# Side-chain swaps in a nanobody against MutS

The target is the DNA mismatch repair protein MutS from Opitutae, possibly a single domain of it.

Target sequence: MSDNPDDPIEFEINGELDLHTFRPQEVGELVPDYIGLCLEKEITRVRIIHGKGIGTLRETVHAILKKDGRVKDFYLADQTEGGWGATIAFLQKQ

Starting nanobody, numbered sequentially along the chain: QVQLQESGGGLVQAGGSLRLSCAASGTISSTNVRGWYRQAPGKEREFVATIIGERMTFYADSVKGRFTISRDNAKNTVYLQMNSLKPEDTAVYYCAVKDYSSGYSEYWGQGTQVTVSS

Modelled complex:
């Protein structure tokens, strides 16, 4: 039985955010808010899964991270961190 | 500029329910009205719940299963349904909007008092 696509979906605040099914315009609000939620739980390393496709979502995520002053640094994950379908971001608690 | 008005607070017995509303006015994109925070006396403001887009919800561990956030974009309003209330839920509840389209602006309401008696 498939769920109604408009039903709310609860996500966990654990440092991992899977965005691969989202449109780029949706992530502009989600990523900054998730960063704030993580910092409130003392989580300063987050893994953002954007997928491997043509890179549009990745580029949008990177643009968001670059603008956010709470982000110290970020880089595209390698094989040991989930591969290039994800970006690792380090946050500052101040 | 965005203005936020919380309503629905009050005094309720433990185990009871309240529904908070946060109405927004001014220039707001349909995706900006977002979440609830609370502050008990002598404590820092803490996250309660947020909704992103139409369907992405996040909750603090202390309220999961008891609180439900929802939104009505036609009314620029976000709701917090609070069930099974406990005395430790006593706080001033604030709604907040984060405006990504104009940088990292944050807008806060003035707060509504929720008091849960034993």
């Amino acid at each position: 039985m498939s769920d109604n696509p408009d039903d709310p979906i609860e996500f966990e605040i654990n440092g991992e955010l899977d965005l691969h099914t989202f449109r780029p315009q949706e992530v502009g609000e989600l990523v900054p808010d998730y960063i704030g939620l993580c910092l409130e739980k003392e989580i300063t390393r987050v893994r953002i899964i954007h997928g491997k496709g043509i890179g549009t979502l990745r580029e949008t995520v990177h643009a968001i991270l670059k603008k956010d002053g709470r982000v110290k640094d970020f880089y595209l994950a390698d094989q040991t961190e989930g591969g290039w379908g994800a970006t690792i971001a380090f946050l500052q608690k101040q | 500029q965005v203005q936020l008005q919380e309503s629905g607070g009050g005094l309720v017995q433990a185990g009871g329910s309240l529904r908070l509303s946060c109405a927004a006015s001014g220039t707001i994109s349909s995706t900006n009205v977002r979440g609830w925070y609370r502050q008990a006396p002598g404590k820092e403001r803490e996250f309660v719940a947020t909704i992103i887009g139409e369907r992405m919800t996040f909750y603090a561990d202390s309220v999961k299963g008891r609180f439900t956030i929802s939104r009505d974009n036609a009314k620029n309003t976000v709701y917090l349904q609070m069930n099974s209330l406990k005395p430790e839920d006593t706080a001033v509840y604030y709604c907040a909007v984060k405006d990504y389209s104009s940088g990292y602006s944050e807008y806060w309401g003035q707060g509504t008092q929720v008091t849960v008696s034993s």

All structures and binding changes here are computed by a model that predicts and assesses each variant's interface; none is measured.

## N to D at position 32, F to Y at 58, Y to D at 100

This candidate is a poorer predicted binder than the starting design, which remains the incumbent. Originally, binder F58 lies against the target's hydrophobic F11, I13, L30, Y34 and L37, Y100 meets target P32, and N32 grazes target E29. Burying a hydroxyl at 58 could be costly, but the model cannot place the candidate reliably, so the cause stays open.

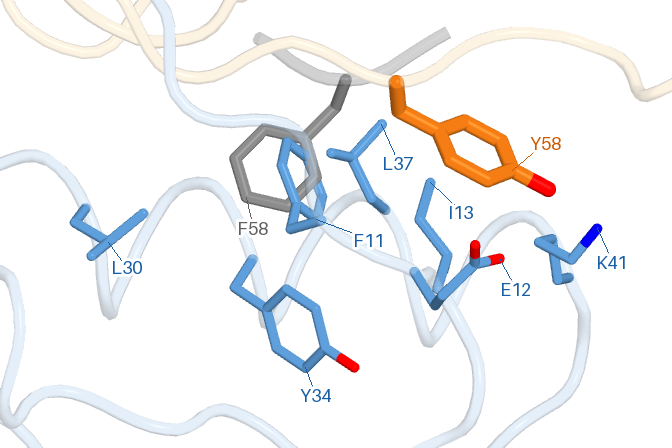
F to Y at position 58 near target F11, Y34 and L37, with the old side chain gray, the new orange and target residues blue. Dashes in these pictures mark polar contacts in a single prediction; a bond that most other predictions lack is treated as absent in the text.

## N to D at position 32, T to S at 50, Y to W at 104

The prediction is essentially unchanged, and the incumbent stays. Binder D32 has no lasting partner, and S50 brushes target L37 as threonine does. W104 reaches target R70 and Q94, contacts that tyrosine lacks, without a net benefit.

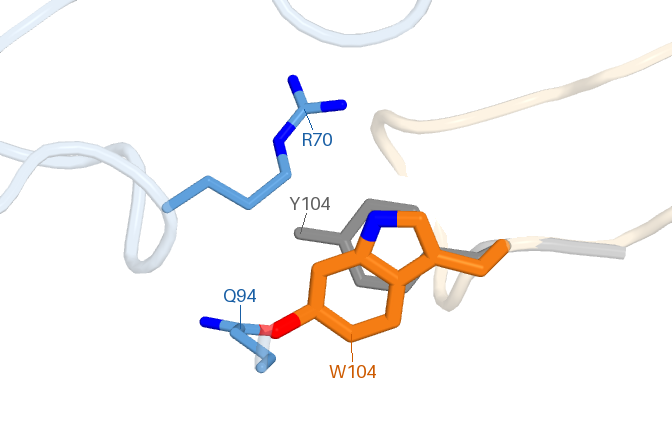
Y to W at position 104 near target R70 and Q94, with the old binder superimposed on the new pose.

## M to F at position 56, Y to F at 100

These swaps are predicted to stabilize the complex, and both are kept. Binder M56 touches target F11 and F22; phenylalanine adds I9, E26 and L30, plausibly filling this largely hydrophobic patch better. Binder residue 100 shifts from target P32 to D33 and G36. Either swap could contribute.

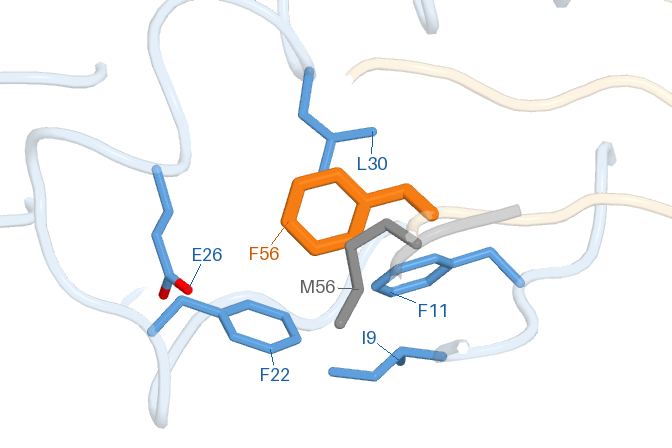
M to F at position 56 among target I9, F11, F22 and L30.

## I to F at position 52, T to V at 57, K to R at 98

The candidate comes out behind in the prediction. Binder F52 adds target F11 and L37 to its contacts, while F58 loses target F11 and L30, suggesting that the rings compete for space. V57 forfeits a hydrogen bond to target I9, and R98 preserves the salt bridge to target E40.

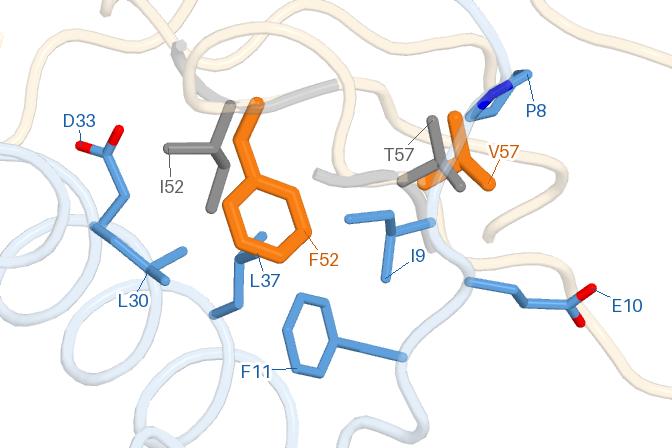
I to F at position 52 and T to V at 57, near target I9, F11 and L37.

## T to V at position 57

Alone, this swap is a predicted loss. Both residues pair their backbone with target I9 and F11, but threonine's hydroxyl makes an additional hydrogen bond to the I9 backbone. Valine puts a methyl in its place, and new packing against target E10 apparently fails to compensate.

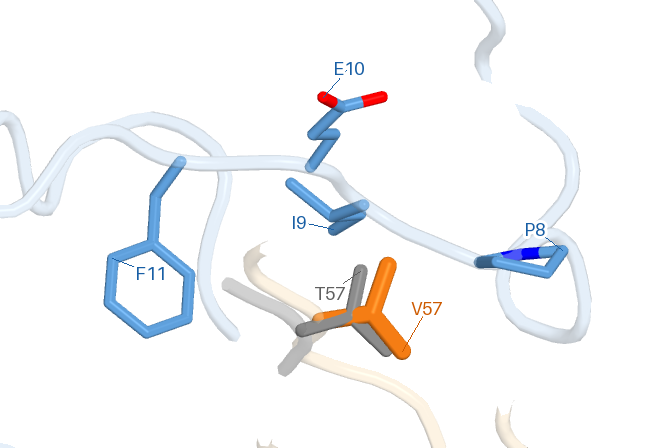
T to V at position 57 beside target P8 through F11.

## V to I at position 33, G to S at 53, F to M at 56

Predicted binding is poorer. Binder I33 loses valine's contact with target D33, S53 only skims target E26 and E29, and M56 gives up target I9 and E26. Thinner packing is a reasonable explanation, though the swaps' effects are not separated.

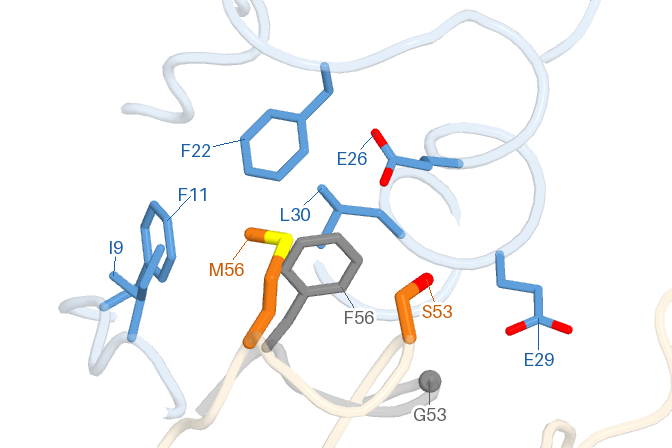
F to M at position 56 and G to S at 53, near target F11, F22 and E29.

## R to K at position 55, F to H at 58

A large predicted loss follows, with no dependable docking. In the incumbent, R55 lies against target D6 and I9 and forms a salt bridge with target E26. Lysine keeps the charge but has less reach, while histidine brings polarity to the hydrophobic site of binder F58. Either might undermine the fit.

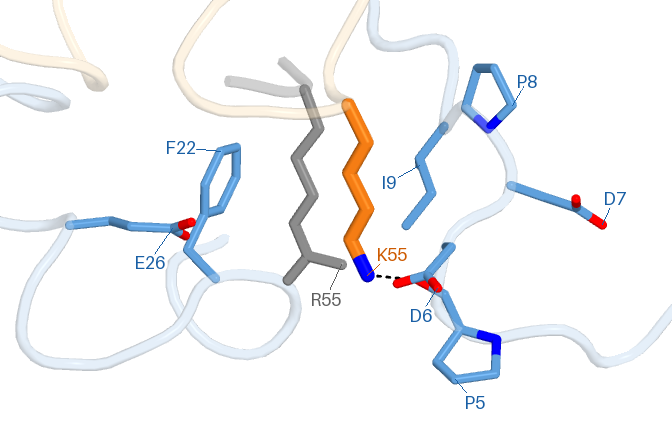
R to K at position 55 near target D6, I9 and E26.

## D to S at position 99

This candidate comes out ahead in the prediction and becomes the incumbent. Neither residue touches the target consistently, and binder F58 loses target L30, so the contacts do not explain the gain. Removing a negative charge may help against an acidic target surface.

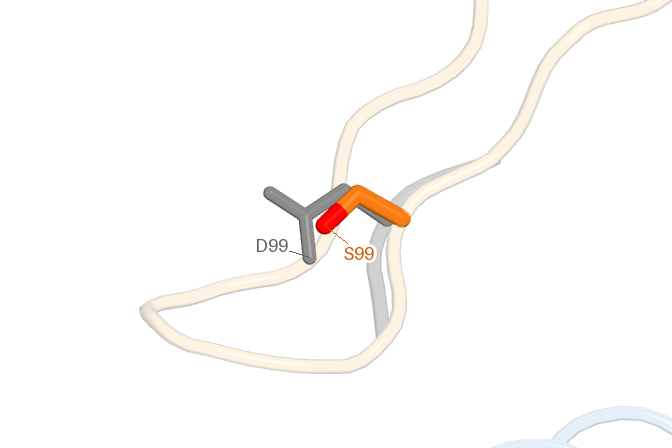
D to S at position 99, with no target residue close enough to draw.

## F to M at position 56

Restoring methionine is predicted to destabilize the complex. It retains target F11, F22 and L30 but loses I9, while binder R55 moves from target P5 to F22. In this background, the broader ring seems to cover the patch better.

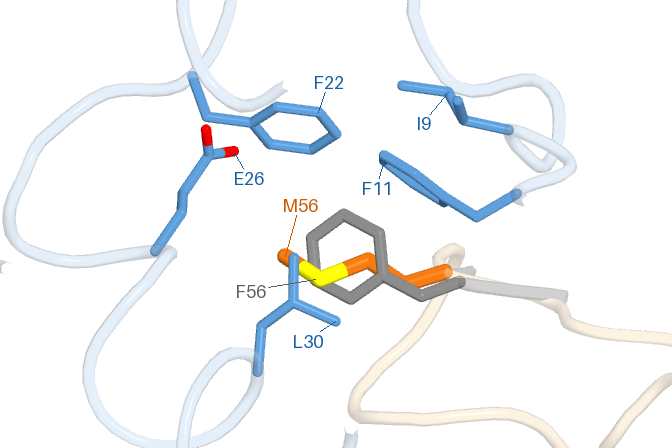
F to M at position 56 among target I9, F11, F22 and L30.

## F to W at position 56, F to D at 58

The pair makes a far poorer predicted binder, whose placement is uncertain. Both original phenylalanines rest on target F11 and its hydrophobic neighbours. Tryptophan may be too bulky, and aspartate would probably pay heavily for shedding water there.

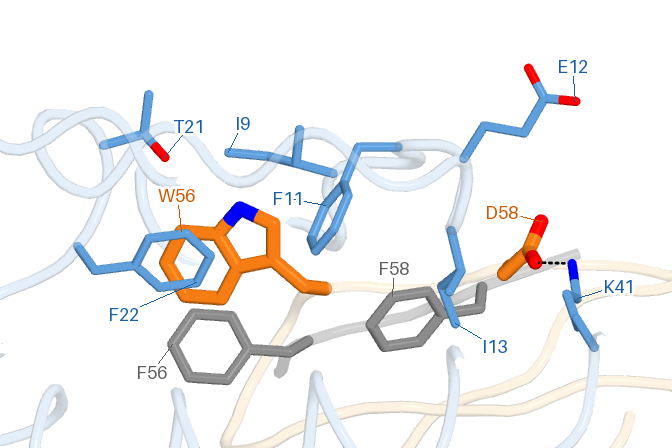
F to W at position 56 and F to D at 58, near target F11, I13 and F22.

## R to I at position 55, F to Y at 58, F to D at 100

This candidate falls far behind in the prediction, and no trustworthy complex emerges. Isoleucine cannot reproduce binder R55's salt bridge to target E26 or its hydrogen bonds to target P5 and D7. Y58 adds polarity to a hydrophobic site, and D100 could repel target D33, which F100 contacts.

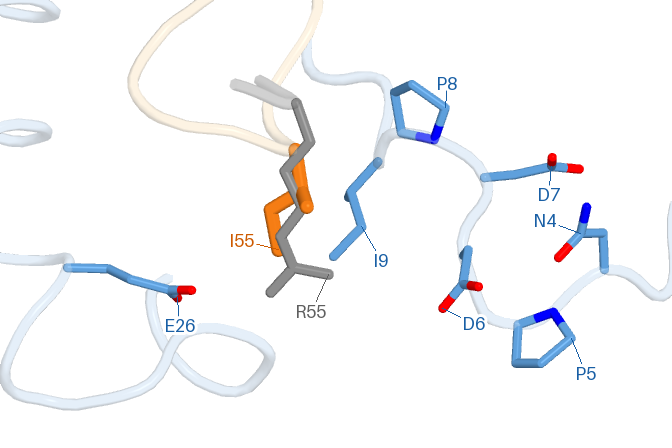
R to I at position 55 near target P5, D7 and E26.

## T to V at position 57, F to Y at 100

The result is a predicted loss. Binder Y100 keeps target D33 and G36 and adds P32 and R70, while V57 again lacks the side-chain bond to target I9. Valine is unfavorable alone, so tyrosine need not be responsible.

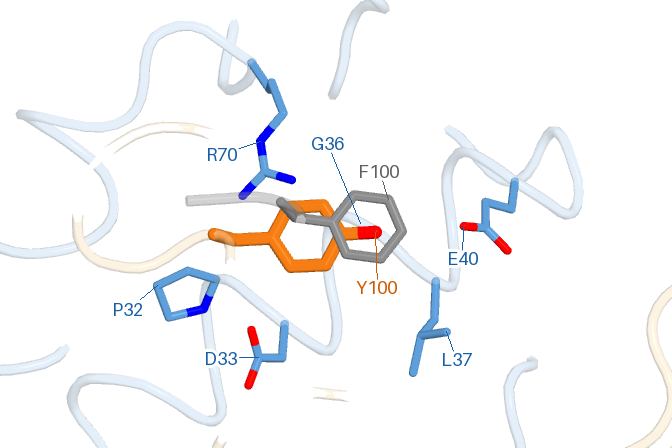
F to Y at position 100 near target P32, D33, G36 and R70.

## F to Y at position 58, F to I at 100

Together these are predicted to destabilize the complex severely, leaving its geometry unresolved. Isoleucine removes the ring that lies over target D33 and G36. Every candidate with Y58 so far lacks a reliable placement, which casts suspicion on the hydroxyl, but each also alters binder position 100.

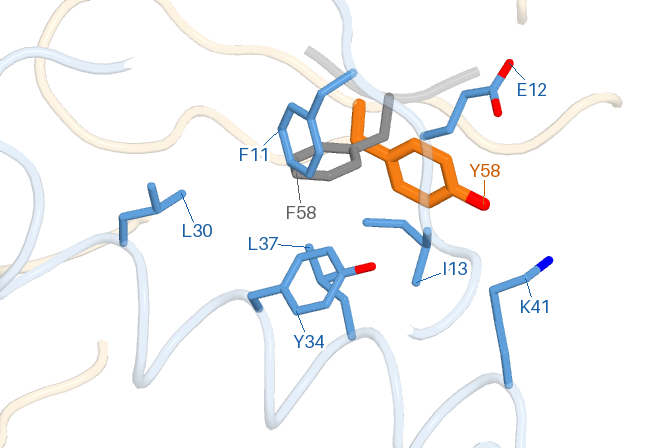
F to Y at position 58 among target F11, I13, Y34 and L37.

## T to R at position 31, T to V at 57, K to F at 98

The predicted loss is large. Binder R31 gains only a glancing contact with target D33, V57 loses its hydroxyl's bond, and F98 gives up the salt bridge to target E40. The drop exceeds that seen earlier for valine alone, suggesting that at least one other swap adds a cost.

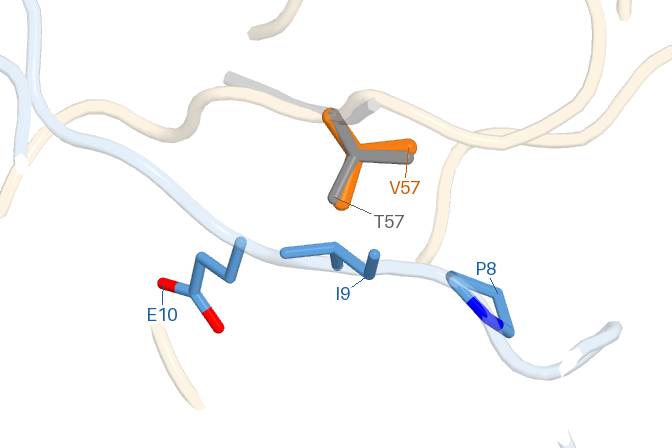
T to V at position 57 beside target P8, I9 and E10.

## F to L at position 56

Leucine gives a poorer predicted binder. It touches target I9, F11, F22 and L30 just as phenylalanine does, so the partners alone offer no explanation. A flat ring may fit them more closely than a branched chain.

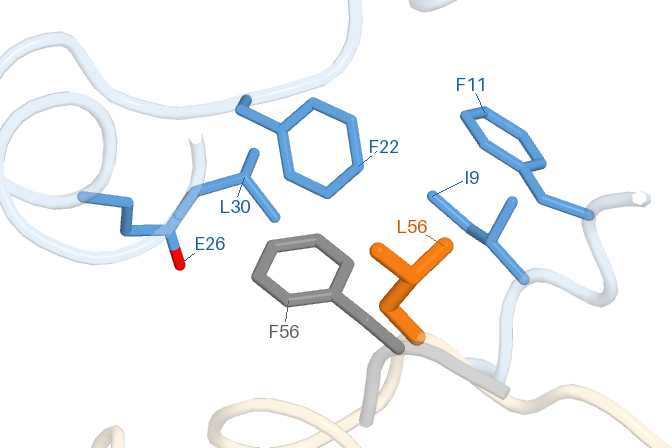
F to L at position 56 among target I9, F11, F22 and L30.

## V to K at position 33, T to Y at 57, F to Y at 100

The incumbent stays ahead in the prediction. Binder K33 gains a salt bridge with target D33, and Y100 adds target P32 and R70. Y57 keeps the backbone pairing but loses threonine's extra bond to target I9, which may outweigh those additions.

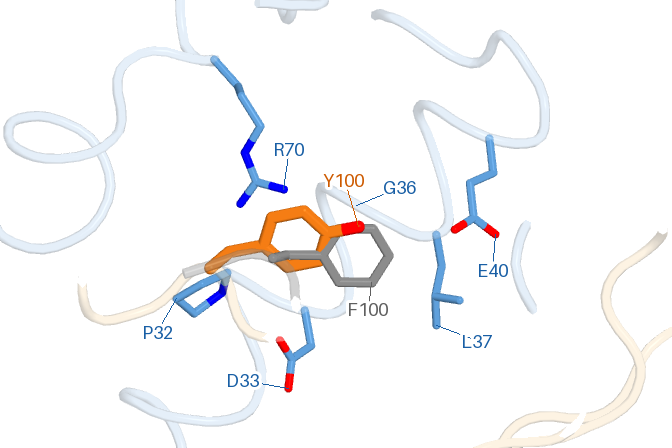
F to Y at position 100 near target P32, D33, G36 and R70.

## T to W at position 50, F to L at 58

This combination is predicted to destabilize the complex. Binder W50 presses against target D33 and L37, where threonine only brushes L37. The smaller L58 retains target F11, I13 and Y34 but loses L37. Covering that residue from another position seems not to replace the original ring.

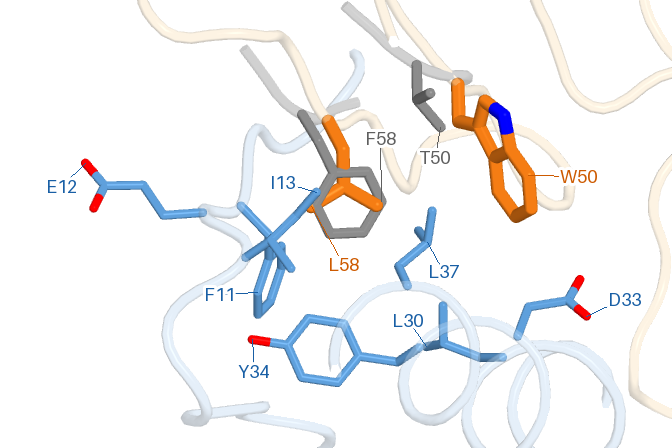
F to L at position 58 and T to W at 50, near target D33, Y34 and L37.

## T to Q at position 31, R to M at 34, F to M at 56

The candidate brings a predicted gain, and all three swaps are kept. Binder Q31 now grazes target Q25, E26 and E29, while residue 34 still has no stable contact and M56 loses target I9. Elsewhere, binder T50 gains a hydrogen bond to target D33, F47 reaches target L37, and K98 loses its salt bridge. Since M56 alone is unfavorable in this background, Q31, M34 or both probably drive the gain, perhaps by adjusting how the binder sits.

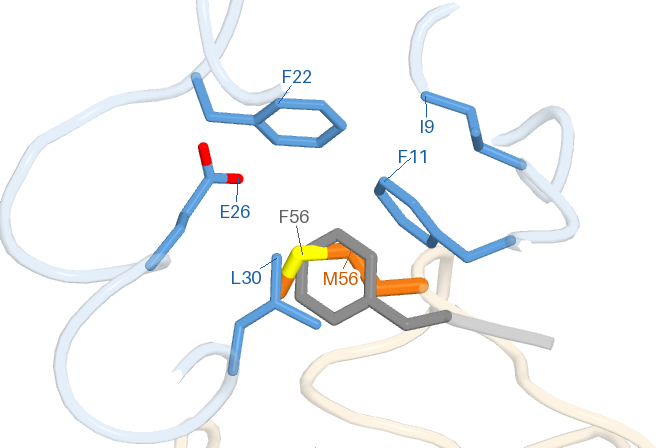
F to M at position 56 near target F11, F22 and L30.

## The final design and what the target favors

That last candidate is the best overall, and a far better predicted binder than the start. It carries T to Q at position 31, R to M at 34, D to S at 99 and Y to F at 100, with position 56 back at methionine.

Final sequence: QVQLQESGGGLVQAGGSLRLSCAASGTISSQNVMGWYRQAPGKEREFVATIIGERMTFYADSVKGRFTISRDNAKNTVYLQMNSLKPEDTAVYYCAVKSFSSGYSEYWGQGTQVTVSS

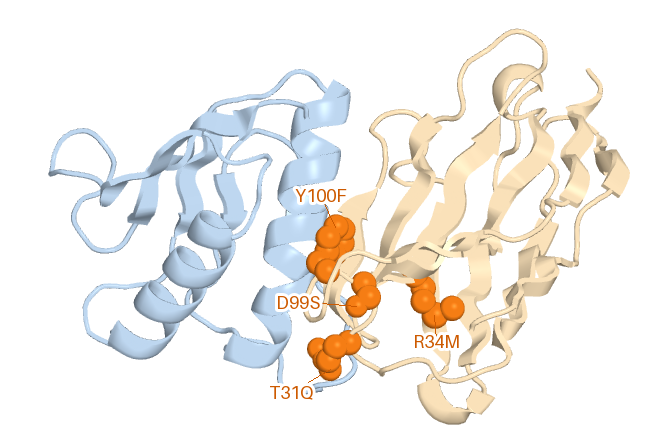
The final complex, with the target pale blue, the binder pale orange and side chains that differ from the start as orange spheres.

The predictions favor an interface built around the binder's CDR2 loop. R55 and T57 pair with the target backbone at I9 and F11; threonine's hydroxyl adds a bond, and arginine's charge meets target E26. F58 covers the target's hydrophobic F11, I13, L30, Y34 and L37. Binder position 56 suits a hydrophobic side chain against target F11 and F22: phenylalanine wins the single-swap comparisons, although the best design has methionine.

Around this core, the favored binder has F100 against target E29, P32 and D33, an uncharged serine at 99, and salt bridges from D61 and K64 to target K41 and E12, respectively. The predictions argue against replacing T57 and, with the caveat that these swaps come only in combinations, against replacing R55, making position 58 polar, or adding bulk at 50 and 52. Extra contacts elsewhere do not rescue any candidate that gives up T57 or F58.